# Reading a mixed greasy and acidic site on RimM

The target is the 16S rRNA processing protein RimM from Lactobacillales, a factor in ribosome maturation. Its site poses a chemical problem: a nonpolar strip (L17, V24, L36, P38, I40, L59, L62) lies beside charged residues, mostly acids (E15, D34, E60, D63, D64) with R33 among them, and next to a small loop, P19 to N22. A binder must cover the greasy part without leaving charges poorly matched at its edge.

Target sequence: MEVYEGDNLIGTIKEILQPGANDVWVVKRKGKRDLLLPYIPPVVLNVDIPNKRVDVEILEGLDDED

The binder is an 84-residue minibinder. Its helix 3 lies along the strip, with L50, V53 and Y57 on nonpolar residues and Y45 by target R33 and D34. Its helix 4 brings S73 and M77 to the P19 loop.

Starting design: MRKELEKLLKKLEKMYKEGKSDSEMKRVIEEMIKIVEKYKGEKSYRSSQLFLVEGKYFVRFQRGPITEEQVNSFRTMTEMFLNN

Predicted structure:
């Protein structure tokens, strides 16, 4: 399952964490640390299972700890 | 760190039981985020990032009061952060 921000391939889903209220997707990225995304409507914009594609919106500041 | 986060978590749980507004509860979560960010270098990337992601998205997008499931998630994530 490939994860896109617009036309930009971010990475692939590696793991799903279940802390409670919503799942958190772990996205493996080339040359970068894993990206964690909550599975909530403002973040996961579209899921296209036949094409193995997910469209997301990433908040600035959550992708970079510094 | 541990005492501070545990105190804030208990405050969040009390506010849930009292039916406090989403903005009041977001304020408590913002305080917890600051503590996690301060100490994340001493903790695992996964446990710190899990809390920060869930907390920051909650602050940005939550409408209405926190649910019991969300409170339990913050408890779970706080414990993961403190123990890892």
């Amino acid at each position: 399952m490939e994860v896109y921000e617009g036309d930009n391939l971010i990475g692939t889903i590696k793991e799903i964490l279940q802390p409670g209220a919503n799942d958190v997707w772990v996205v493996k990225r080339k040359g970068k640390r894993d990206l964690l995304l909550p599975y909530i409507p403002p973040v996961v914009l579209n899921v296209d299972i036949p094409n193995k594609r997910v469209d997301v919106e990433i908040l600035e500041g959550l992708d970079d700890e510094d | 760190m541990r005492k501070e986060l545990e105190k804030l978590l208990k405050k969040l749980e009390k506010m849930y039981k009292e039916g406090k507004s989403d903005s009041e509860m977001k304020r408590v979560i913002e305080e917890m985020i600051k503590i996690v960010e301060k100490y994340k270098g001493e903790k695992s990337y996964r446990s710190s990032q899990l809390f920060l992601v869930e907390g920051k998205y909650f602050v940005r997008f939550q409408r209405g009061p926190i649910t019991e499931e969300q409170v339990n998630s913050f408890r779970t994530m706080t414990e993961m952060f403190l123990n890892n």

All structures and binding outcomes here are computed; none is measured.

## Trial 1: L52I/E54Q

The first trial makes two edits in helix 3, L52I and E54Q. Together they are predicted to be advantageous, and both carry forward. Residue 52 only grazes target L62 before and after. Residue 54 keeps its hydrogen bond to target N22 and its contact with V24, so E54->Q removes a negative charge without losing either. That may suit a site rich in acids, but the pair is not separated.

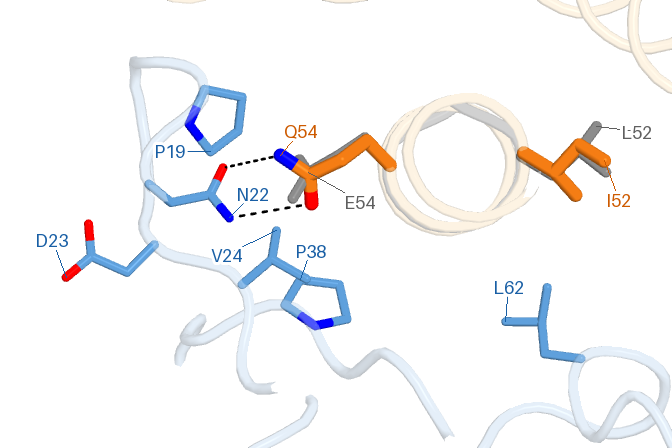
Close-up of L52I and E54Q, with the old side chains gray, the new ones orange and target residues P19, N22, D23, V24, P38 and L62 blue. Here and below, any dashes link polar atoms that lie close in one sampled model; the discussion ignores those that don't recur across predictions.

## Trial 2: L50E/S73P

This trial joins L50->E in helix 3 with S73->P in helix 4. The pair ranks far lower than the best design so far, which stays unchanged. L50 sits against target P19, V24 and L36, while S73 hydrogen-bonds to the backbone of P19 and G20. Neither replacement is placed reliably in the model. An acid in a nonpolar pocket is a likely problem, and proline lacks the serine's hydroxyl, but the shares of the two edits are unknown.

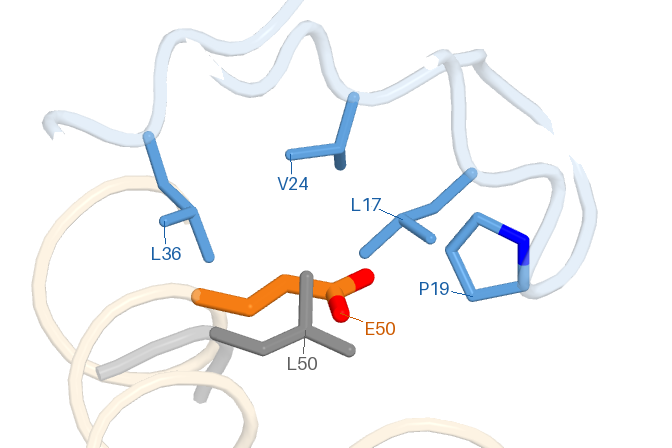
Close-up of L50E, with target residues L17, P19, V24 and L36.

## Trial 3: Q49K

Here the single edit is Q49->K, in the middle of helix 3. It is expected to hurt, and Q49 stays. The result is instructive because the contacts look richer: lysine still lies against target L36, and it adds a salt bridge with D64 and a hydrogen bond to the backbone of L62. The contacts alone don't explain the loss. One possible inference is that holding a charge beside nonpolar L36 costs more than the new polar contacts return.

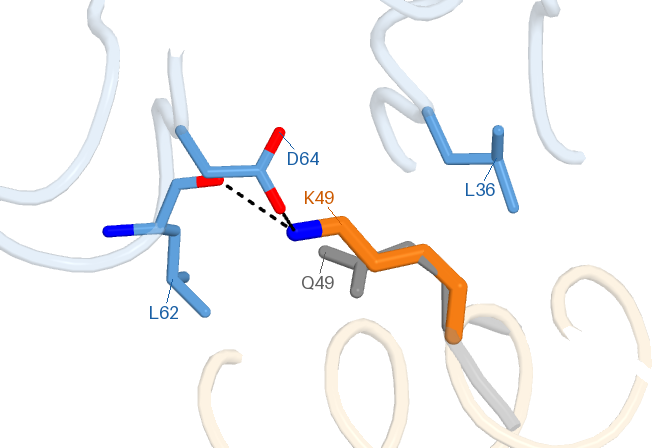
Close-up of Q49K, with target residues L36, L62 and D64.

## Trial 4: S73D

S73->D puts an acid at the P19 loop. The edit is computed to be unfavorable, so serine remains. Aspartate touches target P19, G20 and A21 and hydrogen-bonds to the backbone of A21, whereas serine bonds to the backbone of P19 and G20. Meanwhile, binder L50 and M77 both lose their contact with P19. A larger, charged side chain probably fits this small, mostly nonpolar loop less well.

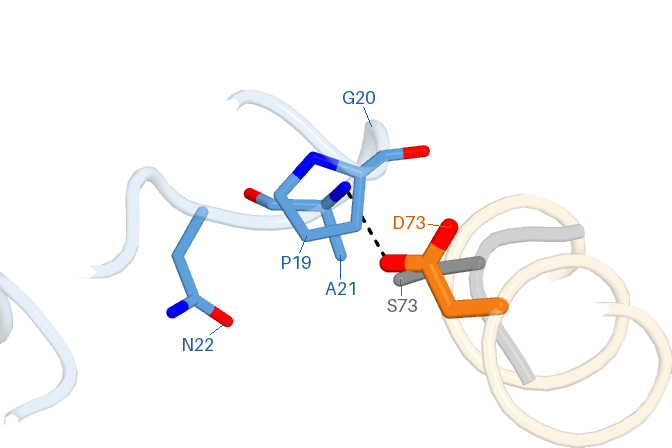
Close-up of S73D, with target residues P19, G20, A21 and N22.

## Trial 5: F61Y

F61->Y adds a hydroxyl to an aromatic ring near the end of helix 3. It is predicted to be tolerated, with essentially no change, and the best design so far keeps F61. Both rings rest on target P42 and L59. The shared aromatic surface plausibly accounts for the even result.

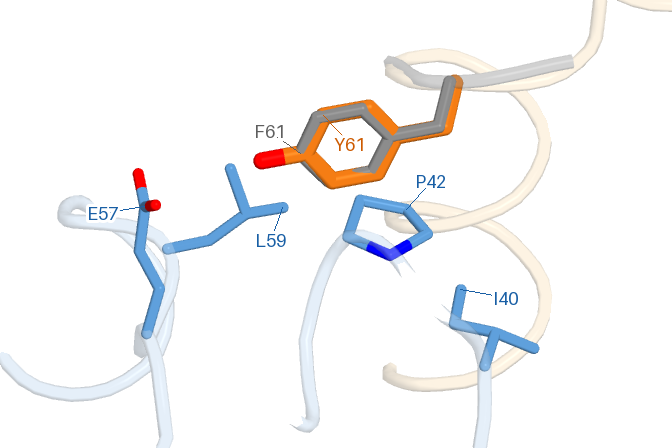
Close-up of F61Y, with target residues I40, P42, E57 and L59.

## Trial 6: R46E/K56N/F61Y

Three helix 3 edits come together: R46->E, K56->N and F61->Y. The set ranks higher than the best design so far, and all three carry forward. R46 forms a salt bridge with target E15 but also lies near K14; E46 gives up that bridge and sits near E15 with like charge, still touching L17. N56 has only a light hold on G61 and L62, where K56 rested on L62. Y61 now hydrogen-bonds to the backbone of E60.

F61->Y alone was neutral, so the gain depends on at least one of the other edits, perhaps in combination. The contacts don't show why losing a salt bridge should help.

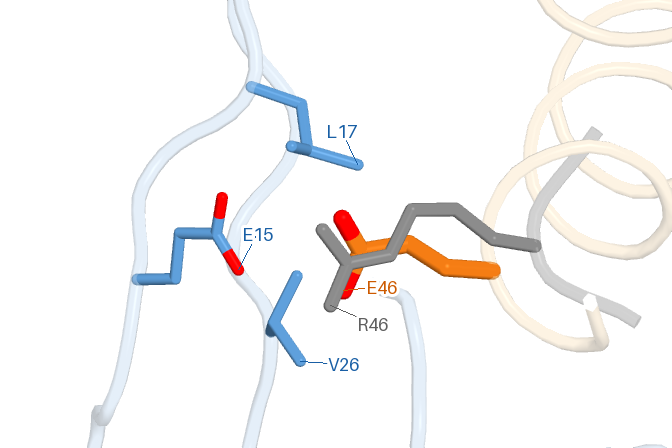
Close-up of R46E, with target residues E15, L17 and V26.

## Trial 7: Y45E

Y45->E replaces an aromatic side chain at the start of helix 3 with an acid. The edit is computed to be highly unfavorable, and Y45 stays. The tyrosine covers target R33, D34 and D64 and hydrogen-bonds to the backbone of D34; the glutamate has no dependable position. Although R33 could attract an acid, D34 and D64 would repel one, and the aromatic surface is gone, which likely explains the drop.

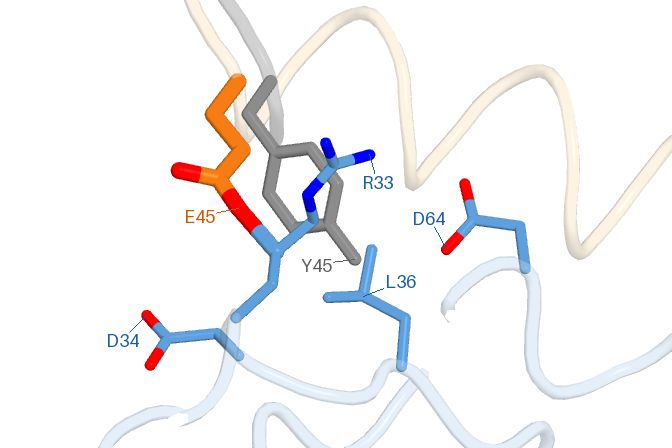
Close-up of Y45E, with target residues R33, D34, L36 and D64.

## Trial 8: M77F

In helix 4, M77->F exchanges a flexible nonpolar side chain for an aromatic one. It ranks lower, and methionine is kept. Both side chains meet target P19, so the direct contact doesn't explain the result. Elsewhere, Q49 loses L36, L50 loses L17 and Y57 loses L59. The bulkier, stiffer ring may be harder to accommodate.

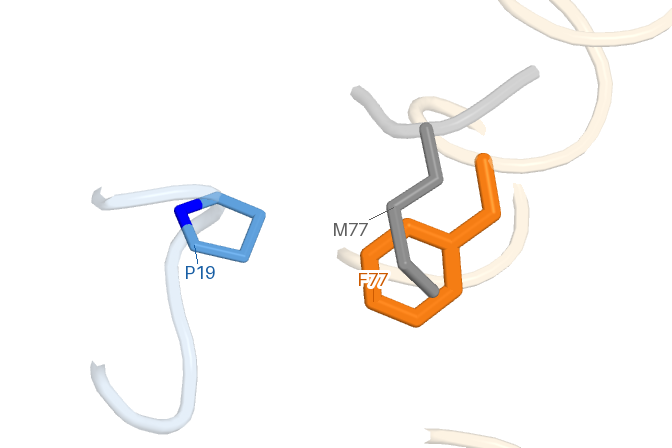
Close-up of M77F, with target residue P19.

## Trial 9: M77R

M77->R tests a long, positively charged side chain at the same position. It is predicted to be severely damaging, and M77 remains in the best design so far. Methionine's contact with target P19 is nonpolar, and the model finds no settled place for arginine. Replacing greasy surface with a charge that has no evident partner is the probable reason.

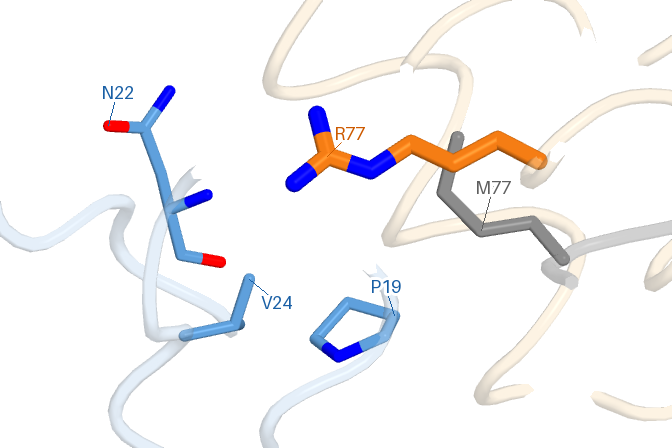
Close-up of M77R, with target residues P19, N22 and V24.

## Trial 10: Y57M

Y57->M keeps a sizeable nonpolar side chain in helix 3 but removes the aromatic ring and its hydroxyl. The edit is expected to hurt badly, so Y57 stays. Tyrosine covers target I40 and L59; methionine keeps I40, reaches N22 and P38, and loses L59. More neighbors do not make up for the change, which suggests that the ring itself matters here.

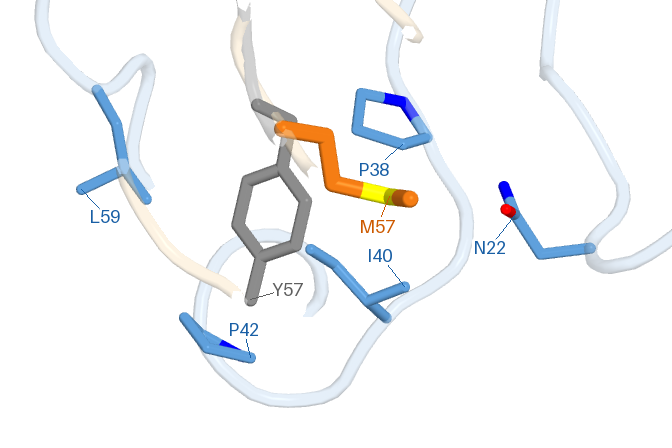
Close-up of Y57M, with target residues N22, P38, I40, P42 and L59.

## Trial 11: Q49N/T76S

Two side chains are trimmed, Q49->N in helix 3 and T76->S in helix 4. The combination ranks far lower, and neither edit is kept. N49 still lies against target L36, but S76 only just reaches P19, which T76 covers more fully. Y57 also trades L59 for P38. Lost side-chain bulk is a reasonable suspect, though the trial cannot say at which position.

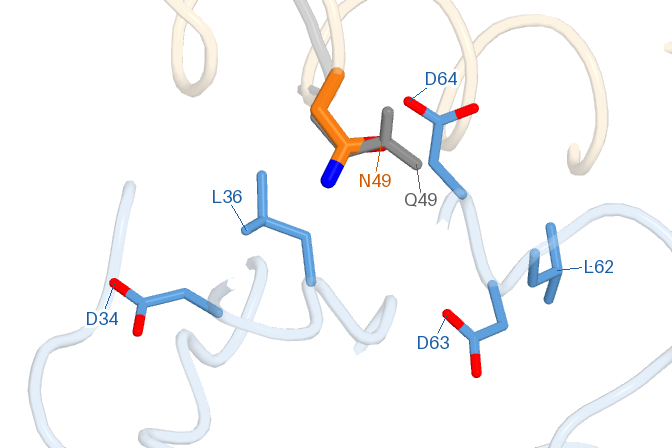
Close-up of Q49N, with target residues D34, L36, L62, D63 and D64.

## Trial 12: D22N

D22->N neutralizes an acid in the binder's helix 2. It is computed to be favorable, and N22 joins the best design so far. Neither side chain has a lasting contact with the target. Binder N56 does gain a hydrogen bond to the backbone of target G61, but the same bond appears in trials 8, 10 and 11, which all rank lower. The contacts therefore leave this gain unexplained.

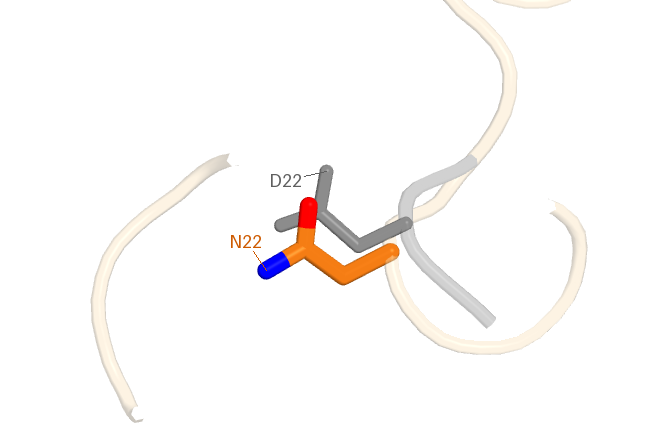
Close-up of D22N, where no target residue is close enough to be drawn.

## Trial 13: Y45D/Y57E/Y61E

Three helix 3 tyrosines become acids: Y45->D, Y57->E and Y61->E. The set is predicted to be severely damaging, and all three tyrosines stay. They cover target R33, D34 and D64 (Y45), I40 and L59 (Y57), and L59 (Y61), with Y45 and Y61 also bonding to the backbone of D34 and E60. None of the acids is placed with confidence. Lost aromatic surface and added negative charge near target acids probably both count, but the individual costs cannot be separated.

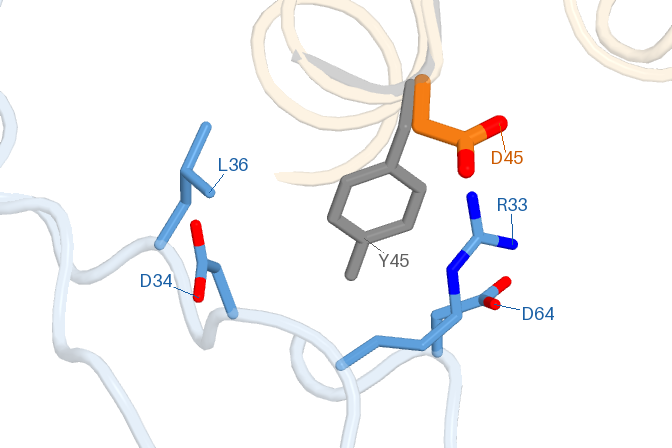
Close-up of Y45D, the variant laid onto the earlier design's pose, with target residues R33, D34, L36 and D64.

## Trial 14: T76I

T76->I swaps a small polar side chain in helix 4 for a larger nonpolar one. It is predicted to be tolerated, neither gaining nor losing noticeably, and T76 is retained. Both residues sit against target P19, so a nonpolar contact is available to either. S73 also picks up hydrogen bonds to the backbone of P19 and G20, without a visible benefit.

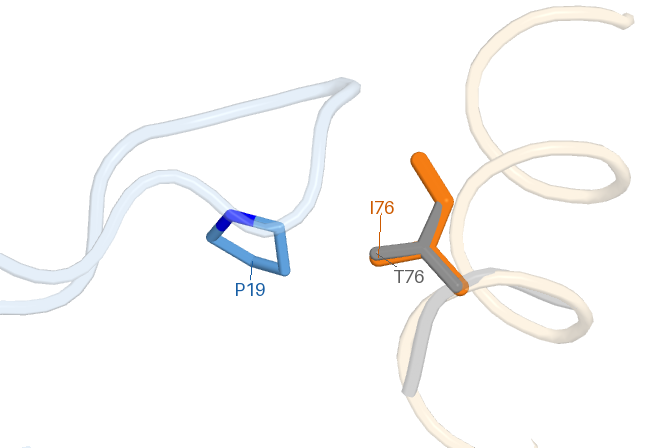
Close-up of T76I, with target residue P19.

## Trial 15: K40R/E46L/S73Y

This trial spans three helices with K40->R, E46->L and S73->Y. Together the edits are computed to be highly unfavorable, and none is kept. Before them, K40 forms a salt bridge with target D64, E46 touches L17 near E15, and S73 rests on G20. All three new side chains lack a reliable placement. Tyrosine's bulk at the small loop is one plausible cause, but the trial does not isolate it.

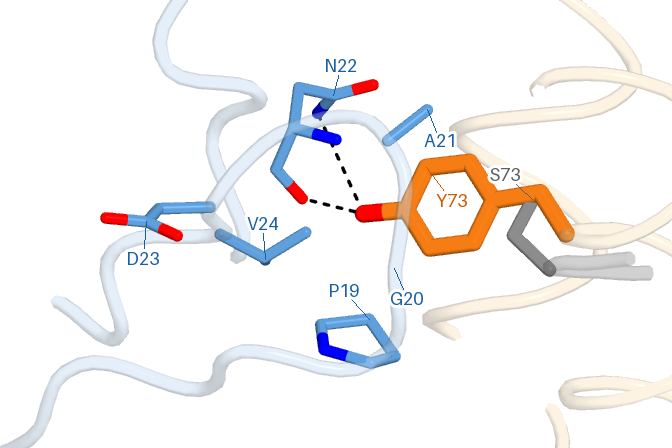
Close-up of S73Y, with target residues P19, G20, A21, N22, D23 and V24.

## Trial 16: S73D

S73->D returns, now in a binder that also carries N22, E46, N56 and Y61. It ranks far lower than the best design so far, and serine stays. Aspartate touches target P19 and A21 instead of G20, while T76 and M77 lose P19 and L50 loses L17. As before, a larger, charged group seems poorly suited to this loop.

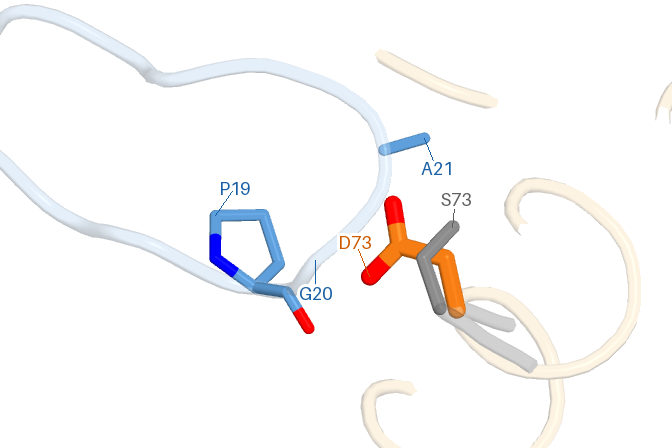
Close-up of S73D, with target residues P19, G20 and A21.

## The final design

The overall best is the design reached in trial 12, carrying D22N, R46E, L52I, E54Q, K56N and F61Y. It is predicted to bind far better than the start.

Final design: MRKELEKLLKKLEKMYKEGKSNSEMKRVIEEMIKIVEKYKGEKSYESSQLFIVQGNYFVRYQRGPITEEQVNSFRTMTEMFLNN

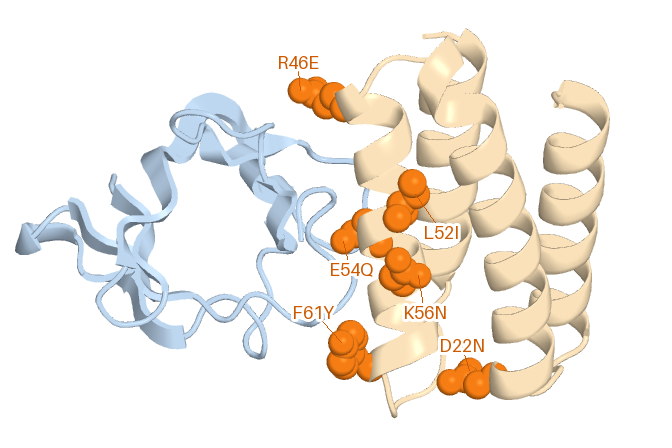
The whole final complex, with the target pale blue, the binder pale orange and the side chains that differ from the start as orange spheres.

## What this target wants from a binder

The predictions favor a helix 3 that meets the strip with nonpolar and aromatic side chains. Position 57 wants tyrosine: even methionine is costly. Position 45 also wants tyrosine, beside target R33, D34 and D64, and an acid there should be avoided. At 61, phenylalanine and tyrosine are interchangeable when tested alone. Leucine at 50 suits target L17, P19 and V24; glutamate there appears only in a losing pair, so its harm is likely but unproven.

Polar side chains belong between these anchors. Glutamine at 49 is favored over lysine, despite lysine's extra salt bridge; asparagine is doubtful, having failed only alongside T76S. Glutamine at 54 and asparagine at 56 belong to winning combinations, as does glutamate at 46, but their separate worth is unknown.

At the P19 loop, helix 4 does best with a small, neutral serine at 73. Aspartate loses there twice, and proline and tyrosine lose in combinations. Position 77 favors methionine over phenylalanine and especially over arginine, while 76 accepts threonine or isoleucine.

The broader lesson is to match side-chain character before counting contacts: a new salt bridge can accompany a worse prediction, and a helpful edit, such as D22N, can lie away from the interface.